The target is GrlR, a type III secretion system negative regulator from an unclassified Bosea.

Target sequence: MSVQAGTYRASFMTPLGAGTGVIVIQEGKARGGDSAMMYVGTYEEDDSSISAILTVTRHSNTPGIQSVFGVDNITAQFRGQVNGSLIELRGSSPQAPGIEMRATLTRLAD

Starting binder: DDDDLAEYSDERLIKAVFRYKEIFLRLIDELKNGNEENPEAIKERIIYLYRLIKRIIRYLLRRGSVDEEDVRKLLEIEKDIDREYREAIGQ

Predicted structure:
Amino acid sequence: MSVQAGTYRASFMTPLGAGTGVIVIQEGKARGGDSAMMYVGTYEEDDSSISAILTVTRHSNTPGIQSVFGVDNITAQFRGQVNGSLIELRGSSPQAPGIEMRATLTRLAD
Amino acid sequence: DDDDLAEYSDERLIKAVFRYKEIFLRLIDELKNGNEENPEAIKERIIYLYRLIKRIIRYLLRRGSVDEEDVRKLLEIEKDIDREYREAIGQ
Repeated sequence: MSVQAGTYRASFMTPLGAGTGVIVIQEGKARGGDSAMMYVGTYEEDDSSISAILTVTRHSNTPGIQSVFGVDNITAQFRGQVNGSLIELRGSSPQAPGIEMRATLTRLAD
Repeated sequence: DDDDLAEYSDERLIKAVFRYKEIFLRLIDELKNGNEENPEAIKERIIYLYRLIKRIIRYLLRRGSVDEEDVRKLLEIEKDIDREYREAIGQ
């Protein structure tokens, strides 16, 4: 079951907080963001499994908005499962020891 | 288990302890000021960070490679967060 290309709502959380963003997935590339952070990366799929590497970089210095990893400008690794228009992921980052993210991507558009 | 910490350098783990302490203290202040967020969610974050900071400090001290100045800073952080945690969460 291959990942569908398109625009996804990303709902993500760590023990430090939660957030929502938008990410476009196509041809092994992922691009997106939210009100403070930009996401850029790649993904690979194998059957229903998916793995990804994203860089997360602050694009706006809005006071009071913090990364759910607690650190700006990080690299995060994700693994998870693809089920049609839904992708469920778990992620971590070398810049944020001991913090795991859970993310759900829901396809909104092509 | 501390397997997830073994791949990190002392410097990376120490930096994480300082950063997590800052977040921990900010959450303590938010809980005391009775902000409009869900106080149970704030408490859960405080508990998680408390346990994580202590786990990293204990791991670093057991590793035995951290210099004396940083050991002193880590022990001071542990003392500070123990006090704040006891006052805010009650144990």

Every structure and effect here is computed rather than measured, with designs compared by their predicted interfaces.

What happens if the binder takes the swaps L13F, I23L, R45A and Y48I? They are expected to hurt badly relative to the parent, meaning the best design so far, which stays until another beats it. In the parent, L13 and I23 on helix 1 meet target P97 and G70, respectively. On helix 2, R45 lies against target L16, while Y48 touches target P15 and hydrogen-bonds to the G98 backbone. The new design cannot be placed reliably, so no single swap takes the blame.

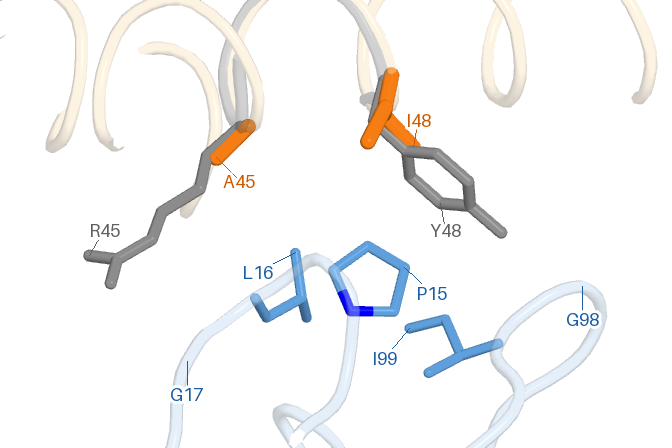
Y48I and R45A laid onto the parent's pose near target P15, L16 and G98, with old side chains gray, new ones orange and target residues blue. In every panel, a dashed line is a polar contact in that particular model; a bond that most other predictions lack is treated as absent in the text.

How about Y8F with L52M? This pair is predicted to destabilize the complex severely. Binder Y8, in a loop, rests on target P94 and P97 and hydrogen-bonds to the S93 backbone, while L52 on helix 2 covers target G98. Phenylalanine lacks the hydroxyl for that bond, though without a dependable pose this explanation is tentative.

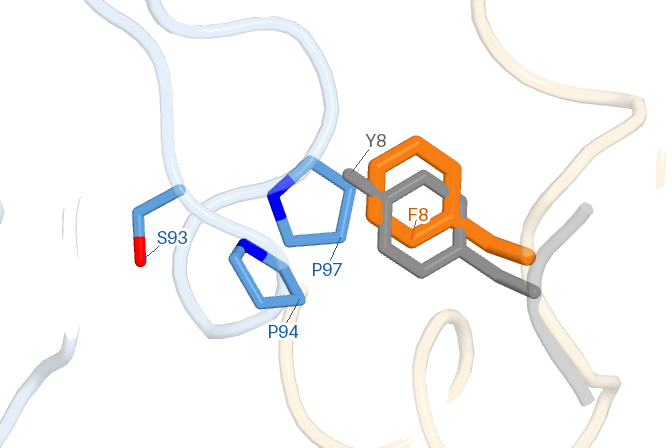
Y8F beside target S93, P94 and P97.

What do L13H and Y20V do? They are predicted to diminish binding sharply, leaving the pose uncertain. The parent's Y20, on helix 1, touches target I99 and hydrogen-bonds to the P97 backbone. Valine has neither the reach nor the hydroxyl, and polar histidine may suit target P97 less than leucine does.

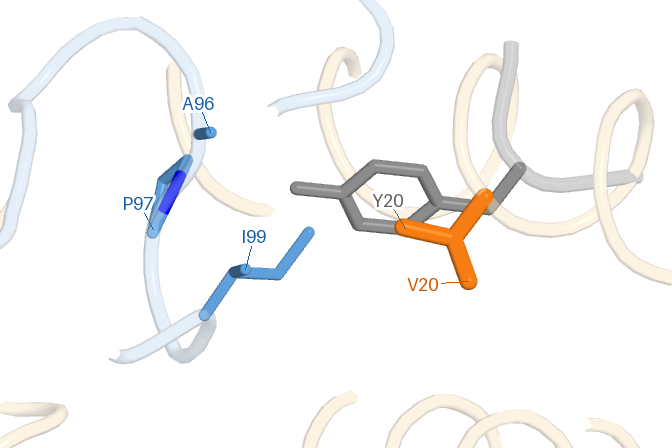
Y20V near target A96, P97 and I99.

And R12M together with L52T? Expect these to hurt greatly. Binder R12, on helix 1, only grazes target P94, Q95 and P97, whereas L52 sits against target G98. A shorter, polar threonine might leave that glycine uncovered, but no trustworthy pose confirms it.

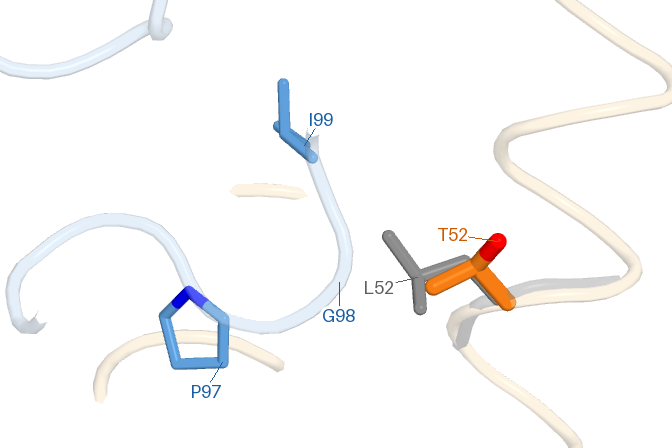
L52T overlaid on the parent's pose by target P97, G98 and I99.

Where do R12K, Y20L, L49Y and L52G lead? The design is predicted to destabilize the complex greatly, and its pose changes. Binder K12 forms a salt bridge with target E100 but approaches the like-charged R90. On helix 2, Y49 keeps leucine's contact with target L16 and adds a hydrogen bond to the F69 backbone. However, binder L20 loses the bond to target P97, and G52 loses target G98. New contacts apparently need not repay the loss of old ones.

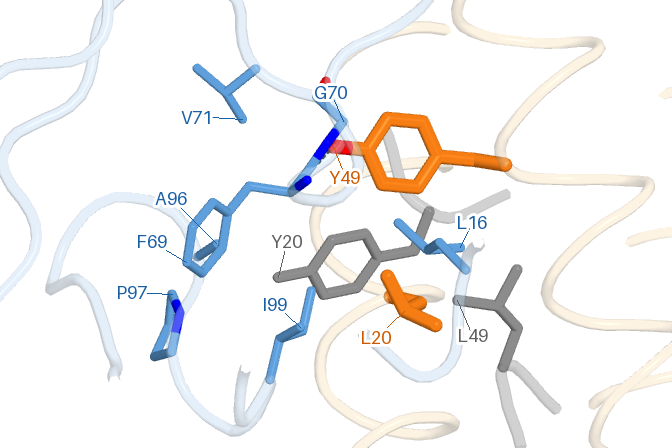
Y20L and L49Y among target L16, F69, G70, P97 and I99.

What about A16I, R19L, L49I and L52D? They are expected to hurt severely, and no clear pose emerges. The parent's residues here touch target P97, V71, L16 and G98, respectively. Burying an aspartate where leucine sat could be costly, since a charge must shed its water.

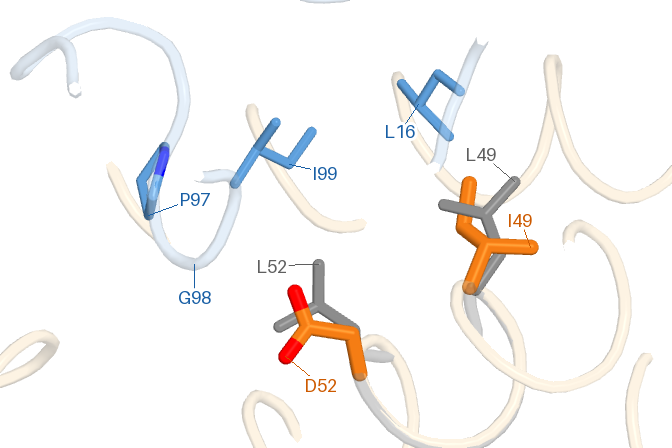
L52D and L49I superimposed on the parent's pose near target L16, G98 and I99.

How does the binder take R19S, Y20M, R45F and Y48M? The set is predicted to diminish binding steeply. Its placement is unresolved, but methionines cannot reproduce the tyrosines' hydrogen bonds to target P97 and G98. Both arginines that leaned on target V71 and L16 are gone too.

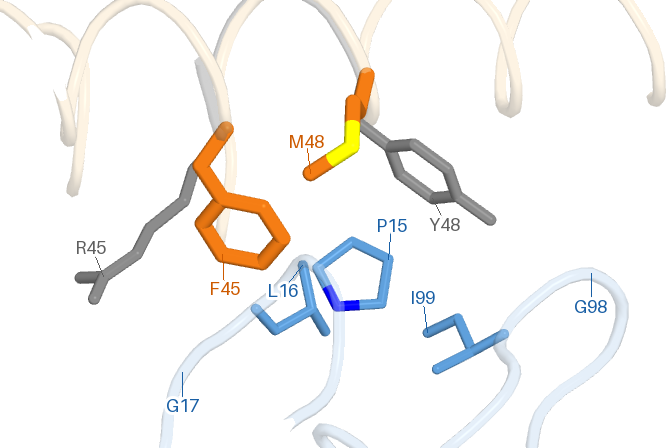
R45F and Y48M laid onto the parent's pose beside target P15, L16 and G98.

What follows from R19N, Y20H, I23T and L52W? These are predicted to destabilize the complex heavily, with no reliable pose. Smaller residues replace those that met target V71, I99 and G70, and a bulky tryptophan replaces the leucine over target G98. Gaps and crowding are both plausible.

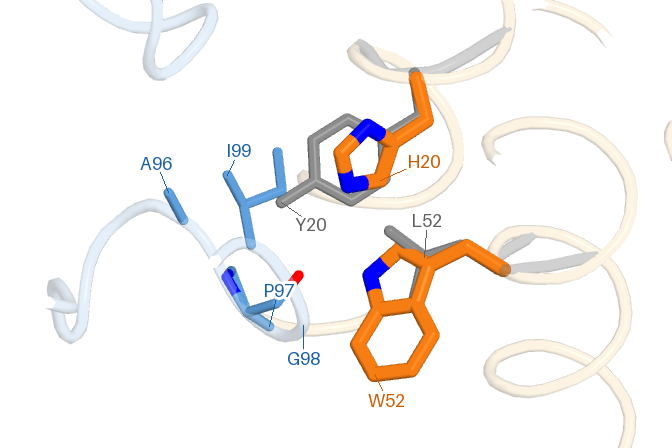
Y20H and L52W overlaid on the parent's pose near target P97, G98 and I99.

What would E7Q and R45K do? They are predicted to boost binding strongly, and this design becomes the parent. Like the arginine, binder K45 lies against target L16, but it also hydrogen-bonds to that residue's backbone. Binder L5 now meets target P97, and binder Y48 and L52 reach target I99, although Y8 loses its bond to target S93. Loop position 7 has no lasting target contact either way, so K45 is the likelier contributor, though the swaps are not separated.

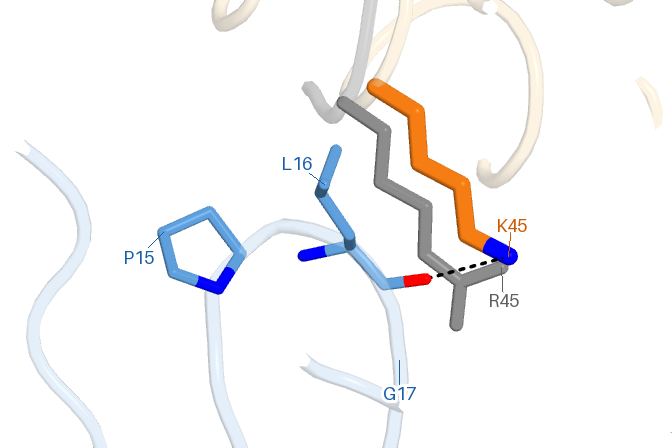
R45K beside target P15, L16 and G17.

How do L5F, Y8F, R12K and L49M fare? They are expected to hurt. Binder F5 and F8 still meet target P97, and M49 still meets target L16. But R12, which in this parent touches target P94 and hydrogen-bonds to its backbone, gives way to a lysine without a stable contact. Binder Y20 also loses a bond to the target's A96 backbone. These missing bonds may explain the decline.

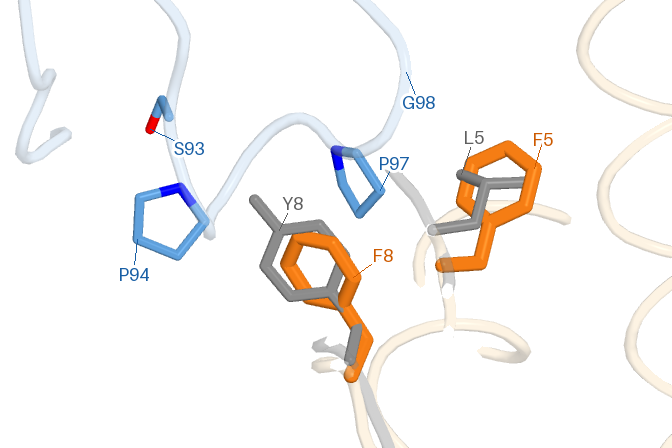
Y8F and L5F near target P94, P97 and G98.

What comes of R12N, K32Q and Y48F? Together they are predicted to stabilize the complex, so all three are carried forward. Binder F48 keeps the ring's contacts with target P15, L16 and I99 without the hydrogen bond to G98, suggesting that the hydroxyl is dispensable. Binder N12 gives up the bond to target P94, L5 loosens from target P97, and position 32 on helix 1 stays off the interface. Such losses do not explain the gain.

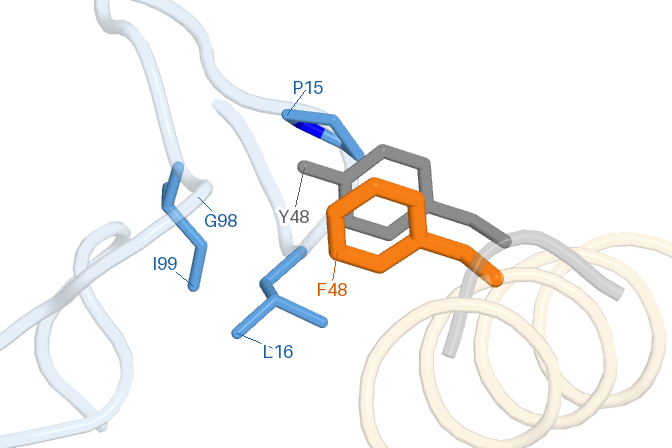
Y48F among target P15, L16, G98 and I99.

Now what about L5G, Y8F and L49M? This combination is predicted to diminish binding greatly. Glycine removes a light touch on target P97 and G98 and may make the binder's loop floppier. Binder F8 and M49 retain their partners, but F48 loses target L16, which could weaken that nonpolar cluster.

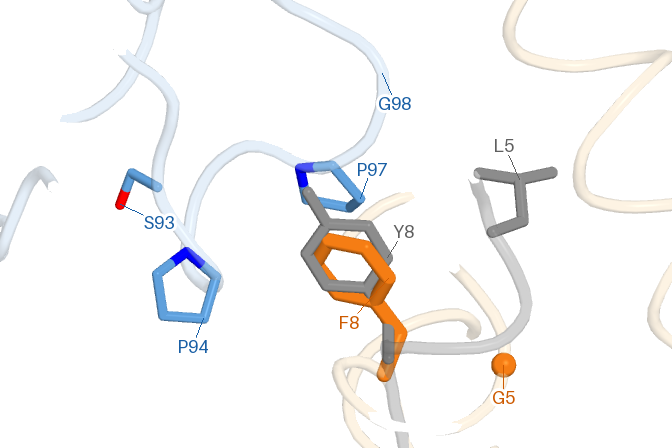
Y8F and L5G beside target P94, P97 and G98.

What if Y8F comes with R19I and L49F? The trio is expected to hurt considerably. Binder F8 stays on the target's prolines and F49 adds target I99, but I19 loses target V71. Binder F48 and L52 also lose target L16 and I99, respectively, perhaps because the ring at 49 displaces its neighbors.

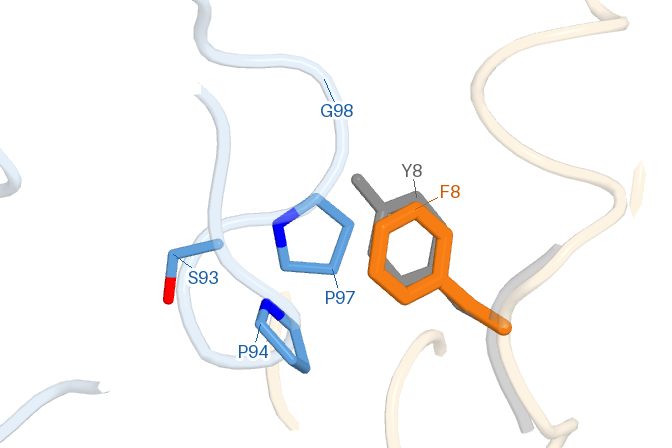
Y8F with target S93, P94, P97 and G98.

How do L5E, L49W and L52F turn out? They are predicted to destabilize the complex markedly. Large rings replace leucines that fitted target L16, G98 and I99, and a charge arrives near target P97. Overpacking is possible, but the pose is too uncertain to tell.

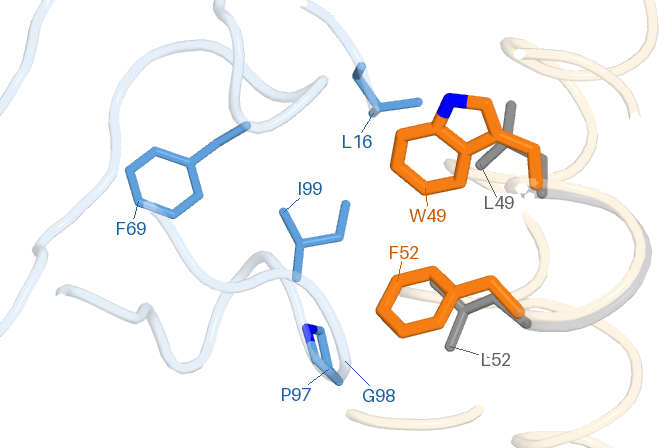
L52F and L49W superimposed on the parent's pose by target L16, G98 and I99.

What should we make of A16Y, I23H and L52I? They are predicted to diminish binding substantially. Binder Y16 keeps alanine's contact with target P97, and both it and Y8 gain hydrogen bonds to the target's P94 backbone. Yet H23 shifts from target G70 to L16, while binder I52, L13 and Y20 lose their packing against target I99, P97 and A96, respectively. The large tyrosine may wedge helix 1 away.

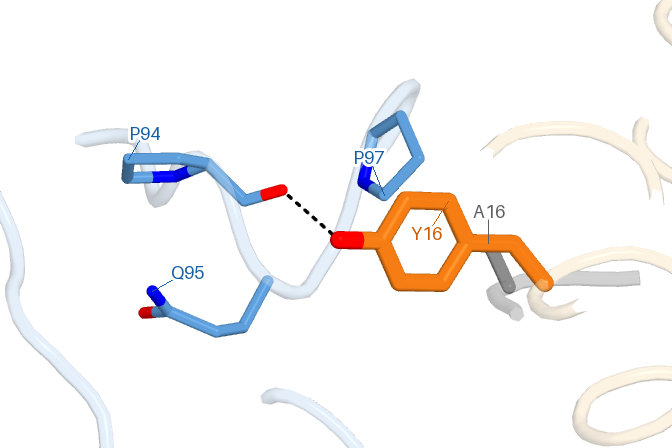
A16Y near target P94, Q95 and P97.

And L5Y, N12I, F48H and R55L? These are expected to hurt a great deal. Binder positions 5, 12 and 55 at most skim the target, before or after. Binder H48 keeps target P15 but loses L16 and I99, and K45 loses its hydrogen bond to target L16. A smaller, more polar ring seems poorly suited to this greasy patch.

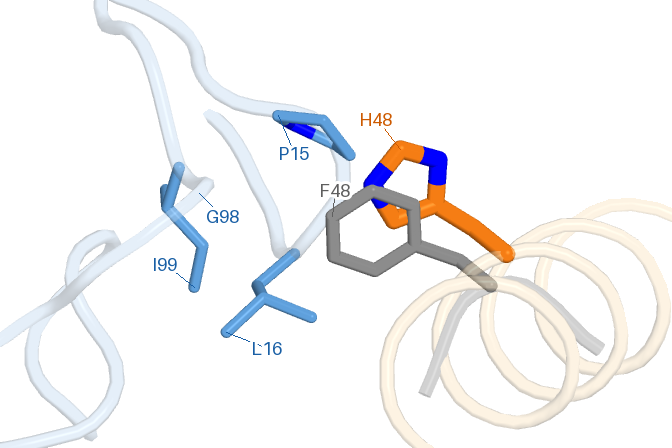
F48H among target P15, L16, G98 and I99.

What happens with R19N, E37A, Y59V and R72K? They are predicted to boost binding, and the swaps are kept. Binder N19 only brushes target V71, where arginine had rested. Positions 37 in a loop, 59 on helix 2 and 72 on helix 3 have no persistent target contact before or after. Binder L5 regains target P97 while L52 loses target I99, so the contacts offer no clear explanation.

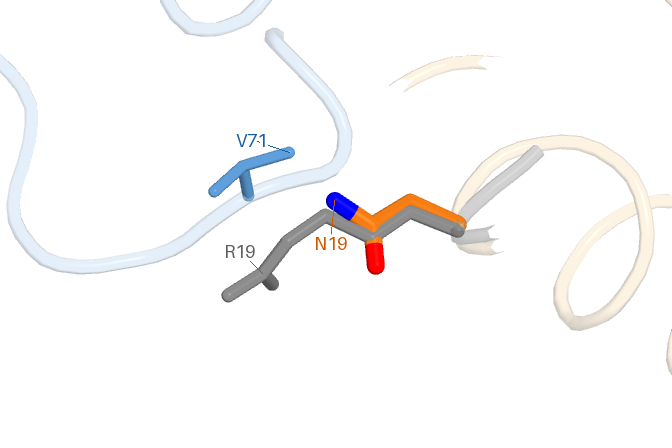
R19N beside target V71.

This design is the best overall, and is predicted to bind far better than the start. It carries E7Q, R12N, R19N, K32Q, E37A, R45K, Y48F, Y59V and R72K.

Final binder: DDDDLAQYSDENLIKAVFNYKEIFLRLIDELQNGNEANPEAIKEKIIFLYRLIKRIIRVLLRRGSVDEEDVKKLLEIEKDIDREYREAIGQ

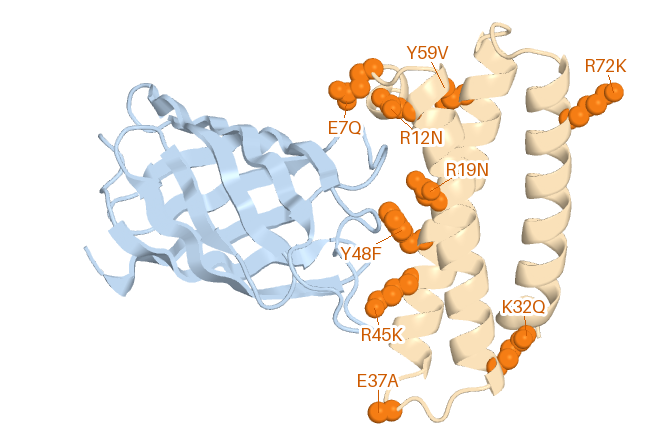
The final complex, with the target pale blue, the binder pale orange and side chains that differ from the start as orange spheres.

So what does this target want? The predictions favor nonpolar cover for its loops, secured by hydrogen bonds to their backbone. Binder L5, Y8, L13 and a small A16 gather around target P97, while I23 meets target G70. Binder Y20 supplies a ring for target I99 and a hydroxyl for the A96 and P97 backbone. Around target L16, they favor lysine at binder position 45, phenylalanine at 48 and leucine at 49, with another leucine at 52 over target G98.

They disfavor designs that replace binder Y8, Y20, L49 or L52, enlarge A16, or put histidine or a nonaromatic residue at 48. Those swaps always come with others, so each warning is an inference. Across these designs, an added hydrogen bond is not expected to help when the surrounding packing is lost.